# Side-chain swaps in an antibody against a Streptomyces acyl carrier protein

The target is an acyl carrier protein from Streptomyces, a member of a family of small proteins that ferry growing fatty acid or polyketide chains between enzymes.

Target sequence: MTAYDTLKKIFVDDLKVPDDLIAPDATLKDIEFDSLALVELTVILERDLGVEIHEDELKELATLGDMARLVDERVAQAHA

The binder is an antibody Fv, made of a heavy and a light variable domain.

Starting design: VH: QVQLQESGPGLVKPSETLSLTCTVSGFSVNKYNSHWVRQAPGKGLEWLGVIQRSGETFYNTPFTSRLTISVDTSKNQFSLKLSSVTAADTAVYYCARMDHSVLDHWGQGTLVTVSS VL: EIVLTQSPDFQSVTPKEKVTITCRASYSAEDVLHWYQQKPDQSPKLLIKHANELESGIPSRFSGSGSGTDFTLTINSLEAEDAATYYCQQGMSVPLTFGQGTKLEIK

Computed backbone of the complex, before any changes:
Amino acid sequence: MTAYDTLKKIFVDDLKVPDDLIAPDATLKDIEFDSLALVELTVILERDLGVEIHEDELKELATLGDMARLVDERVAQAHA
Amino acid sequence: QVQLQESGPGLVKPSETLSLTCTVSGFSVNKYNSHWVRQAPGKGLEWLGVIQRSGETFYNTPFTSRLTISVDTSKNQFSLKLSSVTAADTAVYYCARMDHSVLDHWGQGTLVTVSS
Amino acid sequence: EIVLTQSPDFQSVTPKEKVTITCRASYSAEDVLHWYQQKPDQSPKLLIKHANELESGIPSRFSGSGSGTDFTLTINSLEAEDAATYYCQQGMSVPLTFGQGTKLEIK
């Protein structure tokens, strides 16, 4: 399962984002994320993937595709 | 019938601003992400930037100080302005629509030459 | 930035032969990799989306495969009209990037 597929599953299943809003070119604004949802995402990422990503890092990313890349890099670092 | 059409001056003097408009039909500009791509003569495709349907913009790194992309929803158009042009900015400029990360429709392209 | 490197840069090909063009990404693009055809003095035309999905109206002799960092465009029986330049493009990460292009000519 790719990092993007994992994020999409978290968005849909845990954070209840409508599936049709999610694409690699979408932004946090495009999927209507607020600060609470973003904090919840960071908690889920640490719980399920063991990665520590601060909400400010996520806010600085352009798209969900860029977010998946960051997650993938952090997962790789955690297992090195 | 999804269509995009670039328009604007074909000749621009060095140091001036290149300004292009893309007129779209068959869809609403505020429902898709709108991109500009260019191609210097005999060269490959170079992504310039995007205006998201939300109004957010992202520009390719070499252009962040010179490029502005904007949208006019009432005219169903989006536009490109590239300031301080040089001969290196001579290219065919394309507008394109993005749907789920795919540039699925492109304009015909317009050649802009930067010359004295 | 995901750099896309195509191979070959140029190929002179005989009609009805199988042609394979590769695209290698410097970082995983997962399946968000698309292929375009560009004929002289024309805009790019979408052929394959998401690595392996044939765009509507594109002949079935075109196919795509791969995921992650290694992708392939295949033309299974080259037609004269397929003489063009082919580009891969990743949509996974901003900035969007294109491969340098592969020019196919007919012998």

Numbering runs sequentially along each chain and follows no antibody scheme. Binder residues are marked heavy or light, and unmarked residues belong to the target. All structures and outcomes here come from computational prediction, and none has been confirmed by experiment.

The site combines loops with neighbouring helices. In the starting model, the heavy chain covers loop residues A23, P24, D25 and T27, along with helical K29 and D30. The light chain meets T2 and Y4 near the N terminus and the helix bearing G65, D66, R69 and D72. Both chains reach A62, in another loop. Each step makes one or more swaps in the running best, the most favorably ranked design so far.

## Step 1: light Y27F/V94I

The predicted outcome of light Y27F/V94I for engagement of the target is essentially no change. In CDR-L1, light Y27 rests against R69 and E73 and hydrogen bonds to D72. Phenylalanine, lacking the hydroxyl, keeps only R69. In CDR-L3, isoleucine at light 94 loses the valine's contact with A62 but retains the backbone hydrogen bond to D66.

Across the interface, the heavy S101 side chain also loses its bonds to D25. These interactions may be dispensable, although paired swaps can mask each other's effects. The starting design remains the running best.

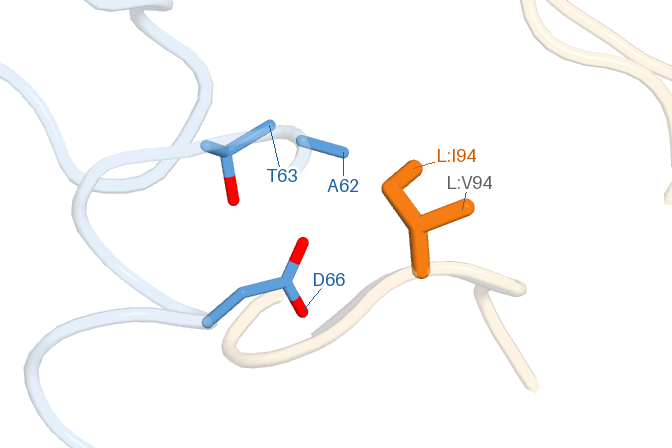
Light V94I beside A62, T63 and D66, with the old side chain in gray, the new one in orange and target residues in blue. Dashes in these pictures mark polar contacts in a single prediction; some don't hold up in repeat predictions, and the text doesn't count them.

## Step 2: heavy E56Q

The complex formed by the target and the binder bearing heavy E56Q is predicted to be far looser than with the running best. Heavy E56, in CDR-H2, hydrogen bonds to T27 and lies against T27 and K29, close to the similarly charged D30.

Glutamine should remove that repulsion while keeping the shape, yet the variant cannot be placed reliably on the target. The carboxylate may be worth more as a hydrogen bond acceptor, near positive K29, than it costs near D30. The swap is dropped.

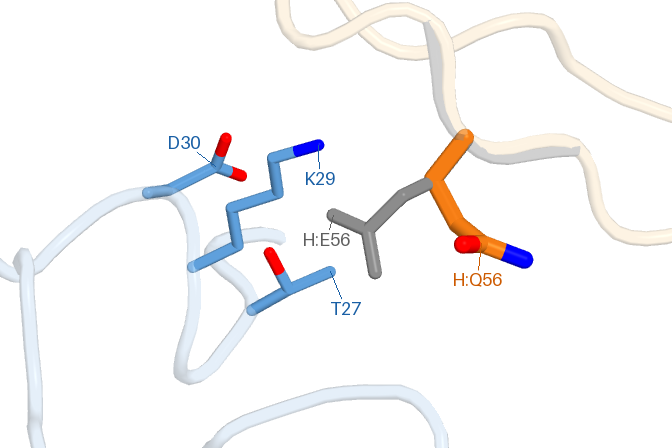
Heavy E56Q, with the variant laid onto the earlier design's pose beside T27, K29 and D30.

## Step 3: light S93W

Light S93W is evaluated here, and the result is predicted to be a much looser binder than the running best. Light S93, in CDR-L3, hydrogen bonds to D66, whereas the tryptophan variant has no dependable binding geometry. A small hydroxyl suits a carboxylate on a helix surface, and a bulky indole probably cannot fit in its place. Serine stays.

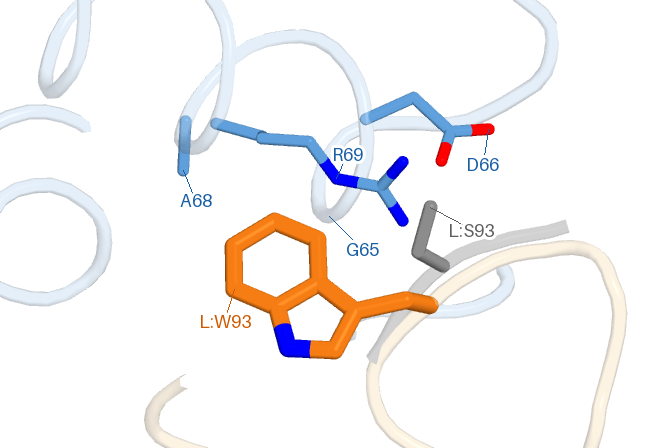
Light S93W with target residues G65, D66, A68 and R69.

## Step 4: heavy R53N

In the heavy R53N variant, predicted recognition of the target is far poorer. Heavy R53, in CDR-H2, only grazes L21 and D30, but with asparagine the arrangement of the complex becomes uncertain. Such slight contacts do not explain so large a loss. Arginine may help shape its loop or complement the acidic surface nearby, and it is retained.

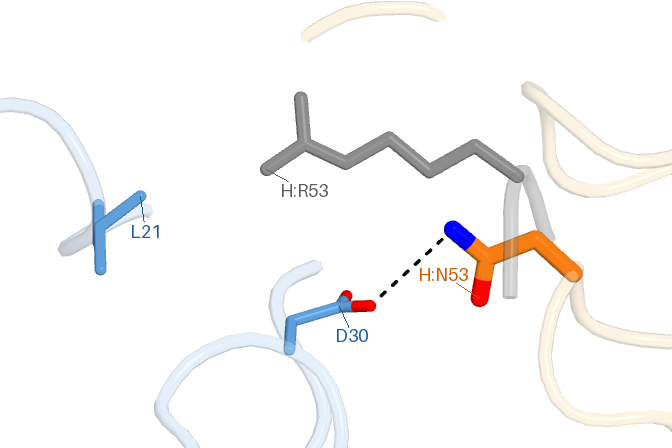
Heavy R53N with target residues L21 and D30.

## Step 5: light M92T

For light M92T, the computed outcome is a large loss of target engagement. Light M92, in CDR-L3, lies against Y4 and G65, and the threonine variant yields no trustworthy pose. Because glycine has no side chain, G65 leaves room for a nonpolar group to approach the helix. Threonine is plausibly too short and polar to fill that space, and it is not kept.

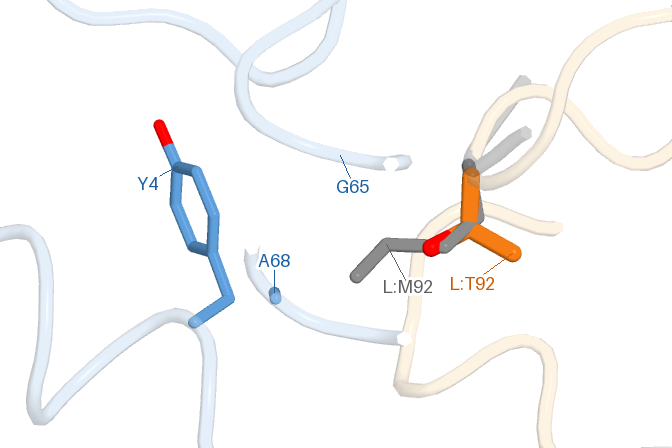
Light M92T, with the variant laid onto the earlier design's pose beside Y4, G65 and A68.

## Step 6: heavy E56M

The complex with the binder bearing heavy E56M is predicted to be about as tight as with the running best. The pose, however, is different. Where glutamate meets T27 and K29, methionine sits against E40, V43 and I44, a partly nonpolar patch that could suit its greasy side chain. A similar ranking therefore does not show that methionine can do glutamate's job at the original site. The running best is unchanged.

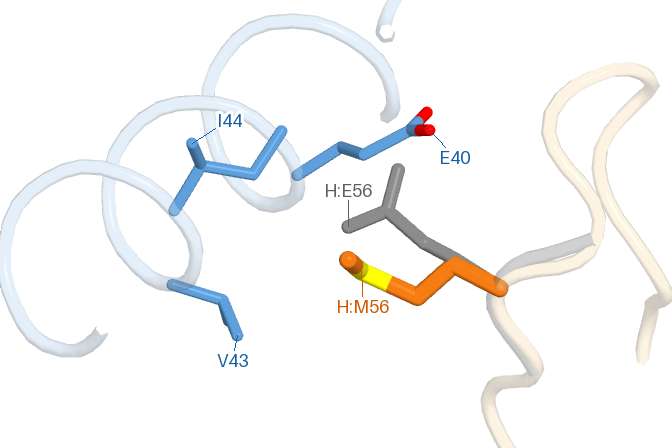
Heavy E56M, with the old binder laid onto the new pose beside E40, V43 and I44.

## Step 7: light G91K

With light G91K under evaluation, the resulting binder is expected to hold the target more loosely than the running best. Light G91, in CDR-L3, just brushes P24, and the lysine variant finds no convincing placement. A long, charged side chain may crowd the interface, or the loop may need glycine's backbone freedom. The contacts cannot distinguish these explanations. Glycine stays.

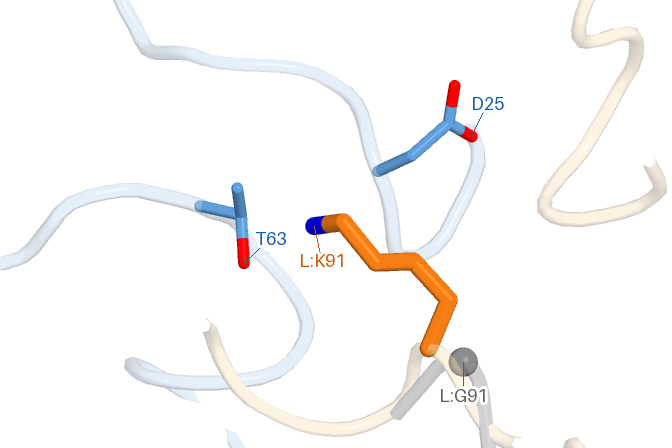
Light G91K with target residues D25 and T63.

## Step 8: heavy S101A

In the heavy S101A variant, predicted recognition of the target is better. Heavy S101, in CDR-H3, touches P24 and hydrogen bonds to D25 through both its hydroxyl and its backbone. Alanine keeps the backbone bond and fits against P24 and D25, while light E30 gains a bond to the backbone of A3.

A hydroxyl must shed water to enter an interface, and its new bonds do not always repay that cost. That may be why a plain methyl group does better here. This variant becomes the running best.

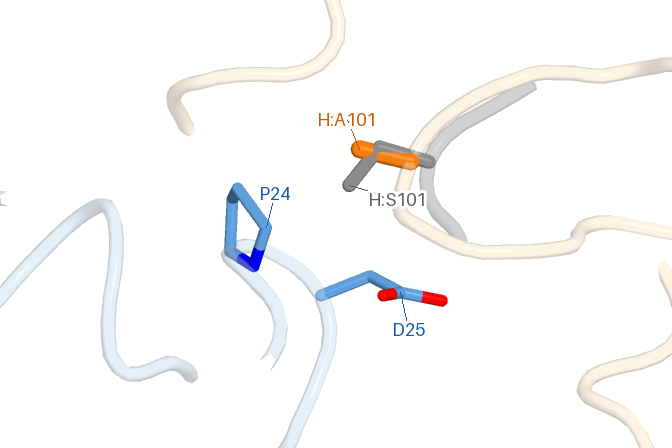
Heavy S101A with target residues P24 and D25.

## Step 9: light Y27Q

The modelled outcome of light Y27Q for target engagement is a large loss. In the running best, light Y27 leans on R69, and with glutamine no reliable complex emerges. An aromatic ring offers arginine a broad, flat surface, which may matter among the present neighbours, but this contact alone hardly accounts for the size of the loss. The swap is not carried forward from this step.

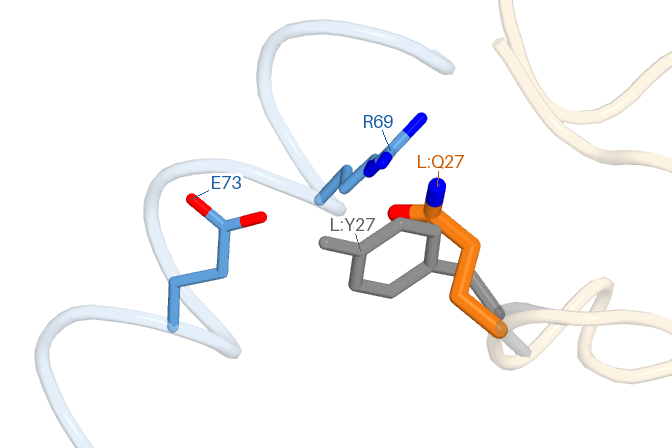
Light Y27Q, with the variant laid onto the earlier design's pose beside R69 and E73.

## Step 10: heavy E56G

The complex formed with the binder bearing heavy E56G is predicted to be much looser than with the running best. The glutamate's contacts with T27 and K29 disappear, and the binder adopts a different pose in which glycine scarcely reaches E40. Glutamine, methionine and glycine each unsettle or change the pose, suggesting that heavy E56 helps fix the original orientation. Glutamate stays.

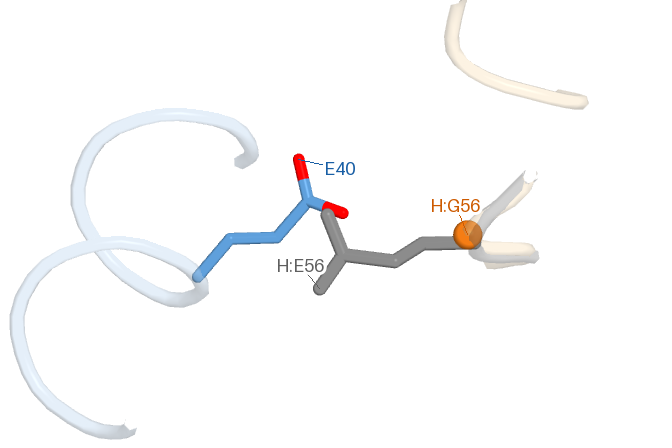
Heavy E56G, with the old binder laid onto the new pose beside E40.

## Step 11: heavy R53K/A101R

The pair being evaluated is heavy R53K/A101R, and it gives a far looser predicted binder than the running best. Beforehand, heavy R53 hydrogen bonds to the backbone of D30, and heavy A101 nestles against P24 and D25. Afterwards, the placement is too uncertain to read contacts from.

Lysine may fail to reproduce arginine's bonding geometry, and arginine may overfill the space that alanine occupies. Neither swap is isolated, so the loss cannot be assigned to one. Both are dropped.

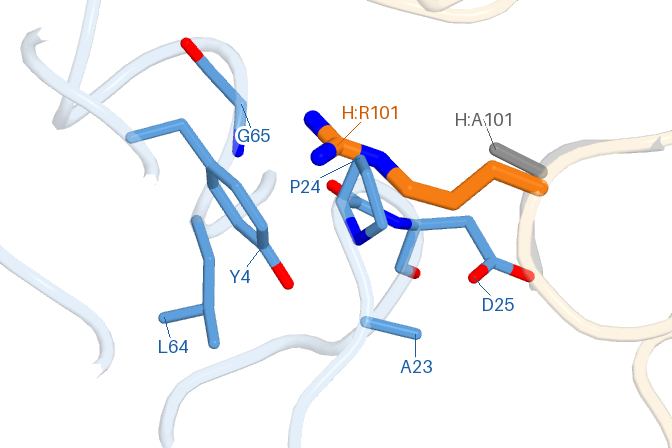
Heavy A101R, with the variant laid onto the earlier design's pose beside Y4, A23, P24, D25, L64 and G65.

## Step 12: light V94Q

In the light V94Q variant, computed recognition of the target improves. Glutamine gives up the valine's contact with A62 and preserves the backbone hydrogen bond to D66. No new contact explains the gain, though a polar amide may be more comfortable than valine if the position is partly exposed to water. The swap joins heavy S101A in the running best.

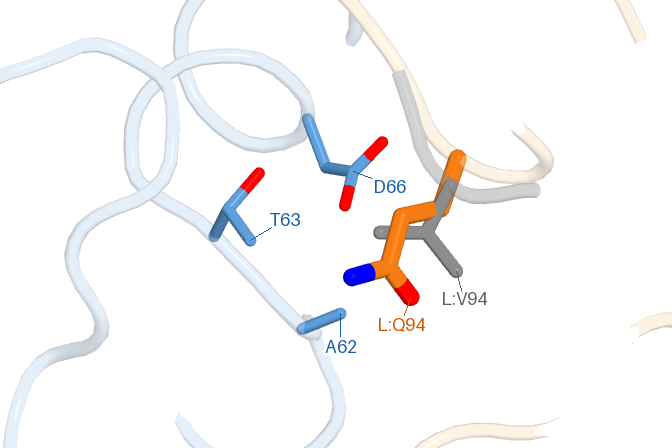
Light V94Q with target residues A62, T63 and D66.

## Step 13: heavy F58W

The outcome of heavy F58W is a steep loss in predicted engagement. Heavy F58, in CDR-H2, spans T27 and A62, whereas tryptophan leaves T27 and lies against L61 and A62. Meanwhile heavy Q52 loses its hydrogen bonds to the D25 backbone and to D30, and heavy E56 loses its bond to T27. The larger ring seems to push the surrounding polar network out of register. Phenylalanine is retained.

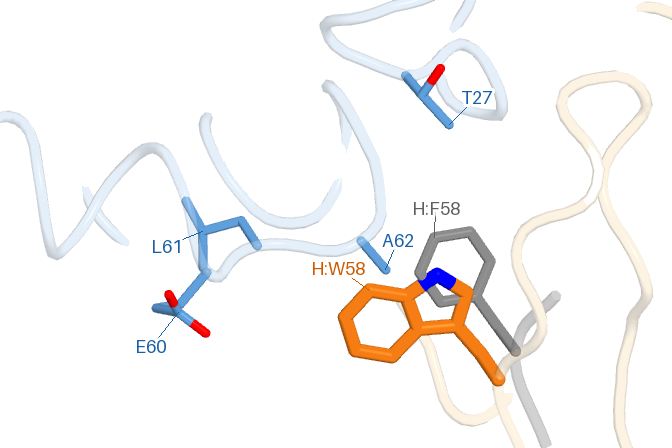
Heavy F58W with target residues T27, E60, L61 and A62.

## Step 14: heavy S54D/light Q94M

The complex with the binder bearing heavy S54D/light Q94M is expected to be looser than with the running best. Heavy S54, in CDR-H2, touches K29. Aspartate keeps that contact and bonds to T27, but brings another negative charge near D30. Heavy E56 loses its hold on T27, and heavy Q52 its bond to D30.

Methionine at light 94 keeps the backbone bond to D66 and adds contact with T63. The disturbance in CDR-H2 is a plausible cause of the loss, but the swaps are not tested separately. Neither is kept.

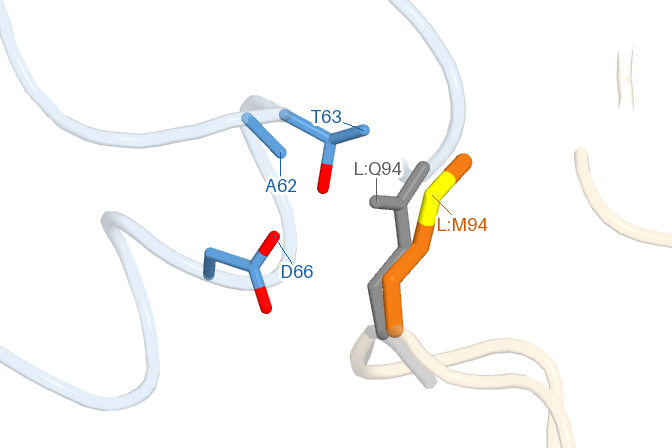
Light Q94M with target residues A62, T63 and D66.

## Step 15: light Y27Q/M92L

Here light Y27Q/M92L is evaluated, and the result is predicted to bind more tightly than the running best. Light Y27 at this stage lies against R69 and E73 and hydrogen bonds to D72 and the R69 backbone. Glutamine simply rests on R69. Leucine at light 92 keeps methionine's contact with G65 and also reaches R69. Light E30 now lies against A3 and the similarly charged D72, while heavy Q52 loses its bond to D30 and heavy S54 leaves K29.

Light Y27Q alone fares badly in step 9, so its effect appears to depend on context. Leucine may compensate around R69, but light V94Q has also arrived since then, and no single swap can take the credit. The pair enters the running best.

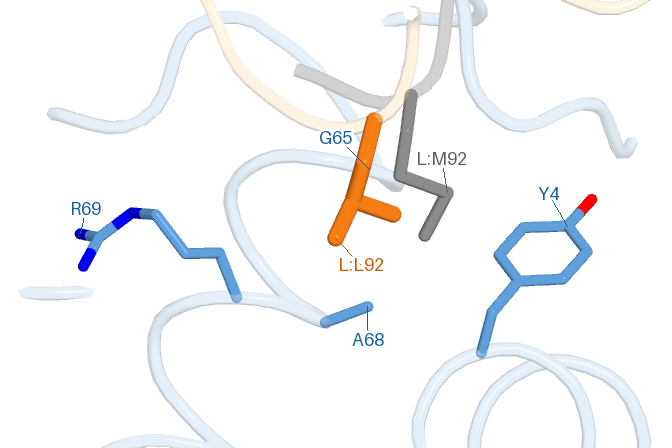
Light M92L with target residues Y4, G65, A68 and R69.

## Step 16: light E30W

In the light E30W variant, modelled recognition of the target is much poorer. Light E30, in CDR-L1, hydrogen bonds to T2 and to the backbone of A3 and Y4. Backbone NH groups are exposed at the start of a helix, making a carboxylate a natural partner.

Tryptophan trades those bonds for contact with A3, Y4, A68 and D72, including a hydrogen bond to D72. Light L92 loses R69, although heavy Q52 regains D30 and heavy S54 regains K29. The new packing apparently cannot replace the capping of the helix, and the swap is dropped.

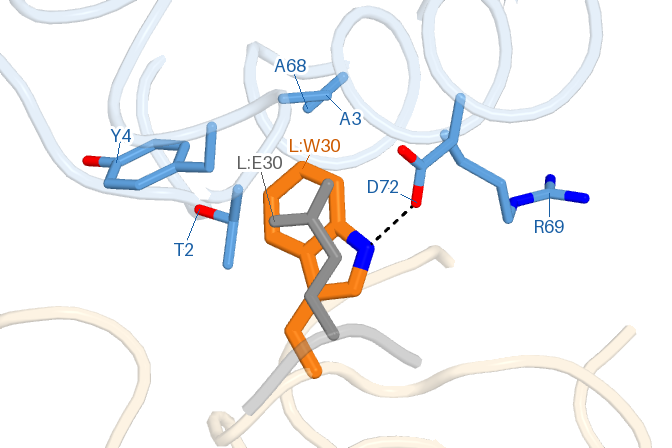
Light E30W with target residues T2, A3, Y4, A68, R69 and D72.

## The resulting design

The overall best is the design from step 15, carrying heavy S101A and light Y27Q/M92L/V94Q. It is predicted to engage the target far better than the starting design, and its interface is modelled with confidence.

Final design: VH: QVQLQESGPGLVKPSETLSLTCTVSGFSVNKYNSHWVRQAPGKGLEWLGVIQRSGETFYNTPFTSRLTISVDTSKNQFSLKLSSVTAADTAVYYCARMDHAVLDHWGQGTLVTVSS VL: EIVLTQSPDFQSVTPKEKVTITCRASQSAEDVLHWYQQKPDQSPKLLIKHANELESGIPSRFSGSGSGTDFTLTINSLEAEDAATYYCQQGLSQPLTFGQGTKLEIK

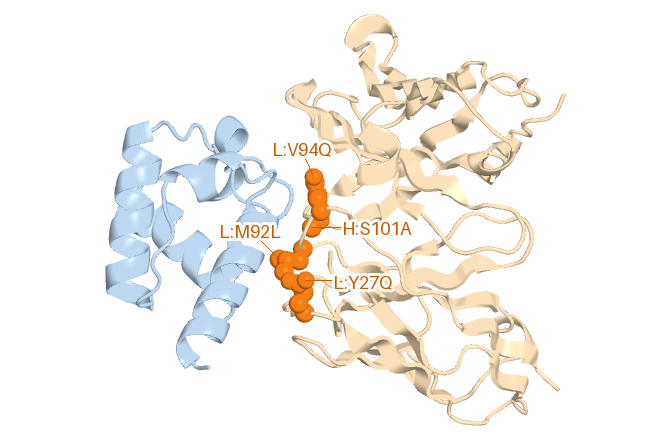
The whole final complex, with the target in pale blue, the binder in pale orange and the side chains that differ from the start as orange spheres.

## What this target wants from a binder

On the heavy chain, the predictions favor a close fit around the loop from A23 to T27. Heavy N33, heavy Q52 and the backbone of heavy A101 hydrogen bond to D25, while heavy M98 and heavy H100 lie against D25 and A23 respectively. The favored side chains are a small, nonpolar alanine at heavy 101, glutamate at heavy 56, phenylalanine at heavy 58 and, for less clear reasons, arginine at heavy 53.

On the light chain, they favor a carboxylate at light 30 for the start of the first helix, glycine at light 91 and a small hydroxyl at light 93 for D66 and R69. Light 92 suits a nonpolar side chain long enough to reach G65. Light 94 bonds to D66 through its backbone and does best with glutamine. Glutamine at light 27 is supported only alongside light L92 and light Q94.

The predictions argue against tryptophan at heavy 58, light 30 or light 93, and against lysine at light 91. Paired swaps also cast doubt on a large residue at heavy 101 and an added acid at heavy 54. More broadly, they favor judging each side chain in its surroundings, since a hydrogen bond can be expendable and an acid near another acid can still be worth keeping.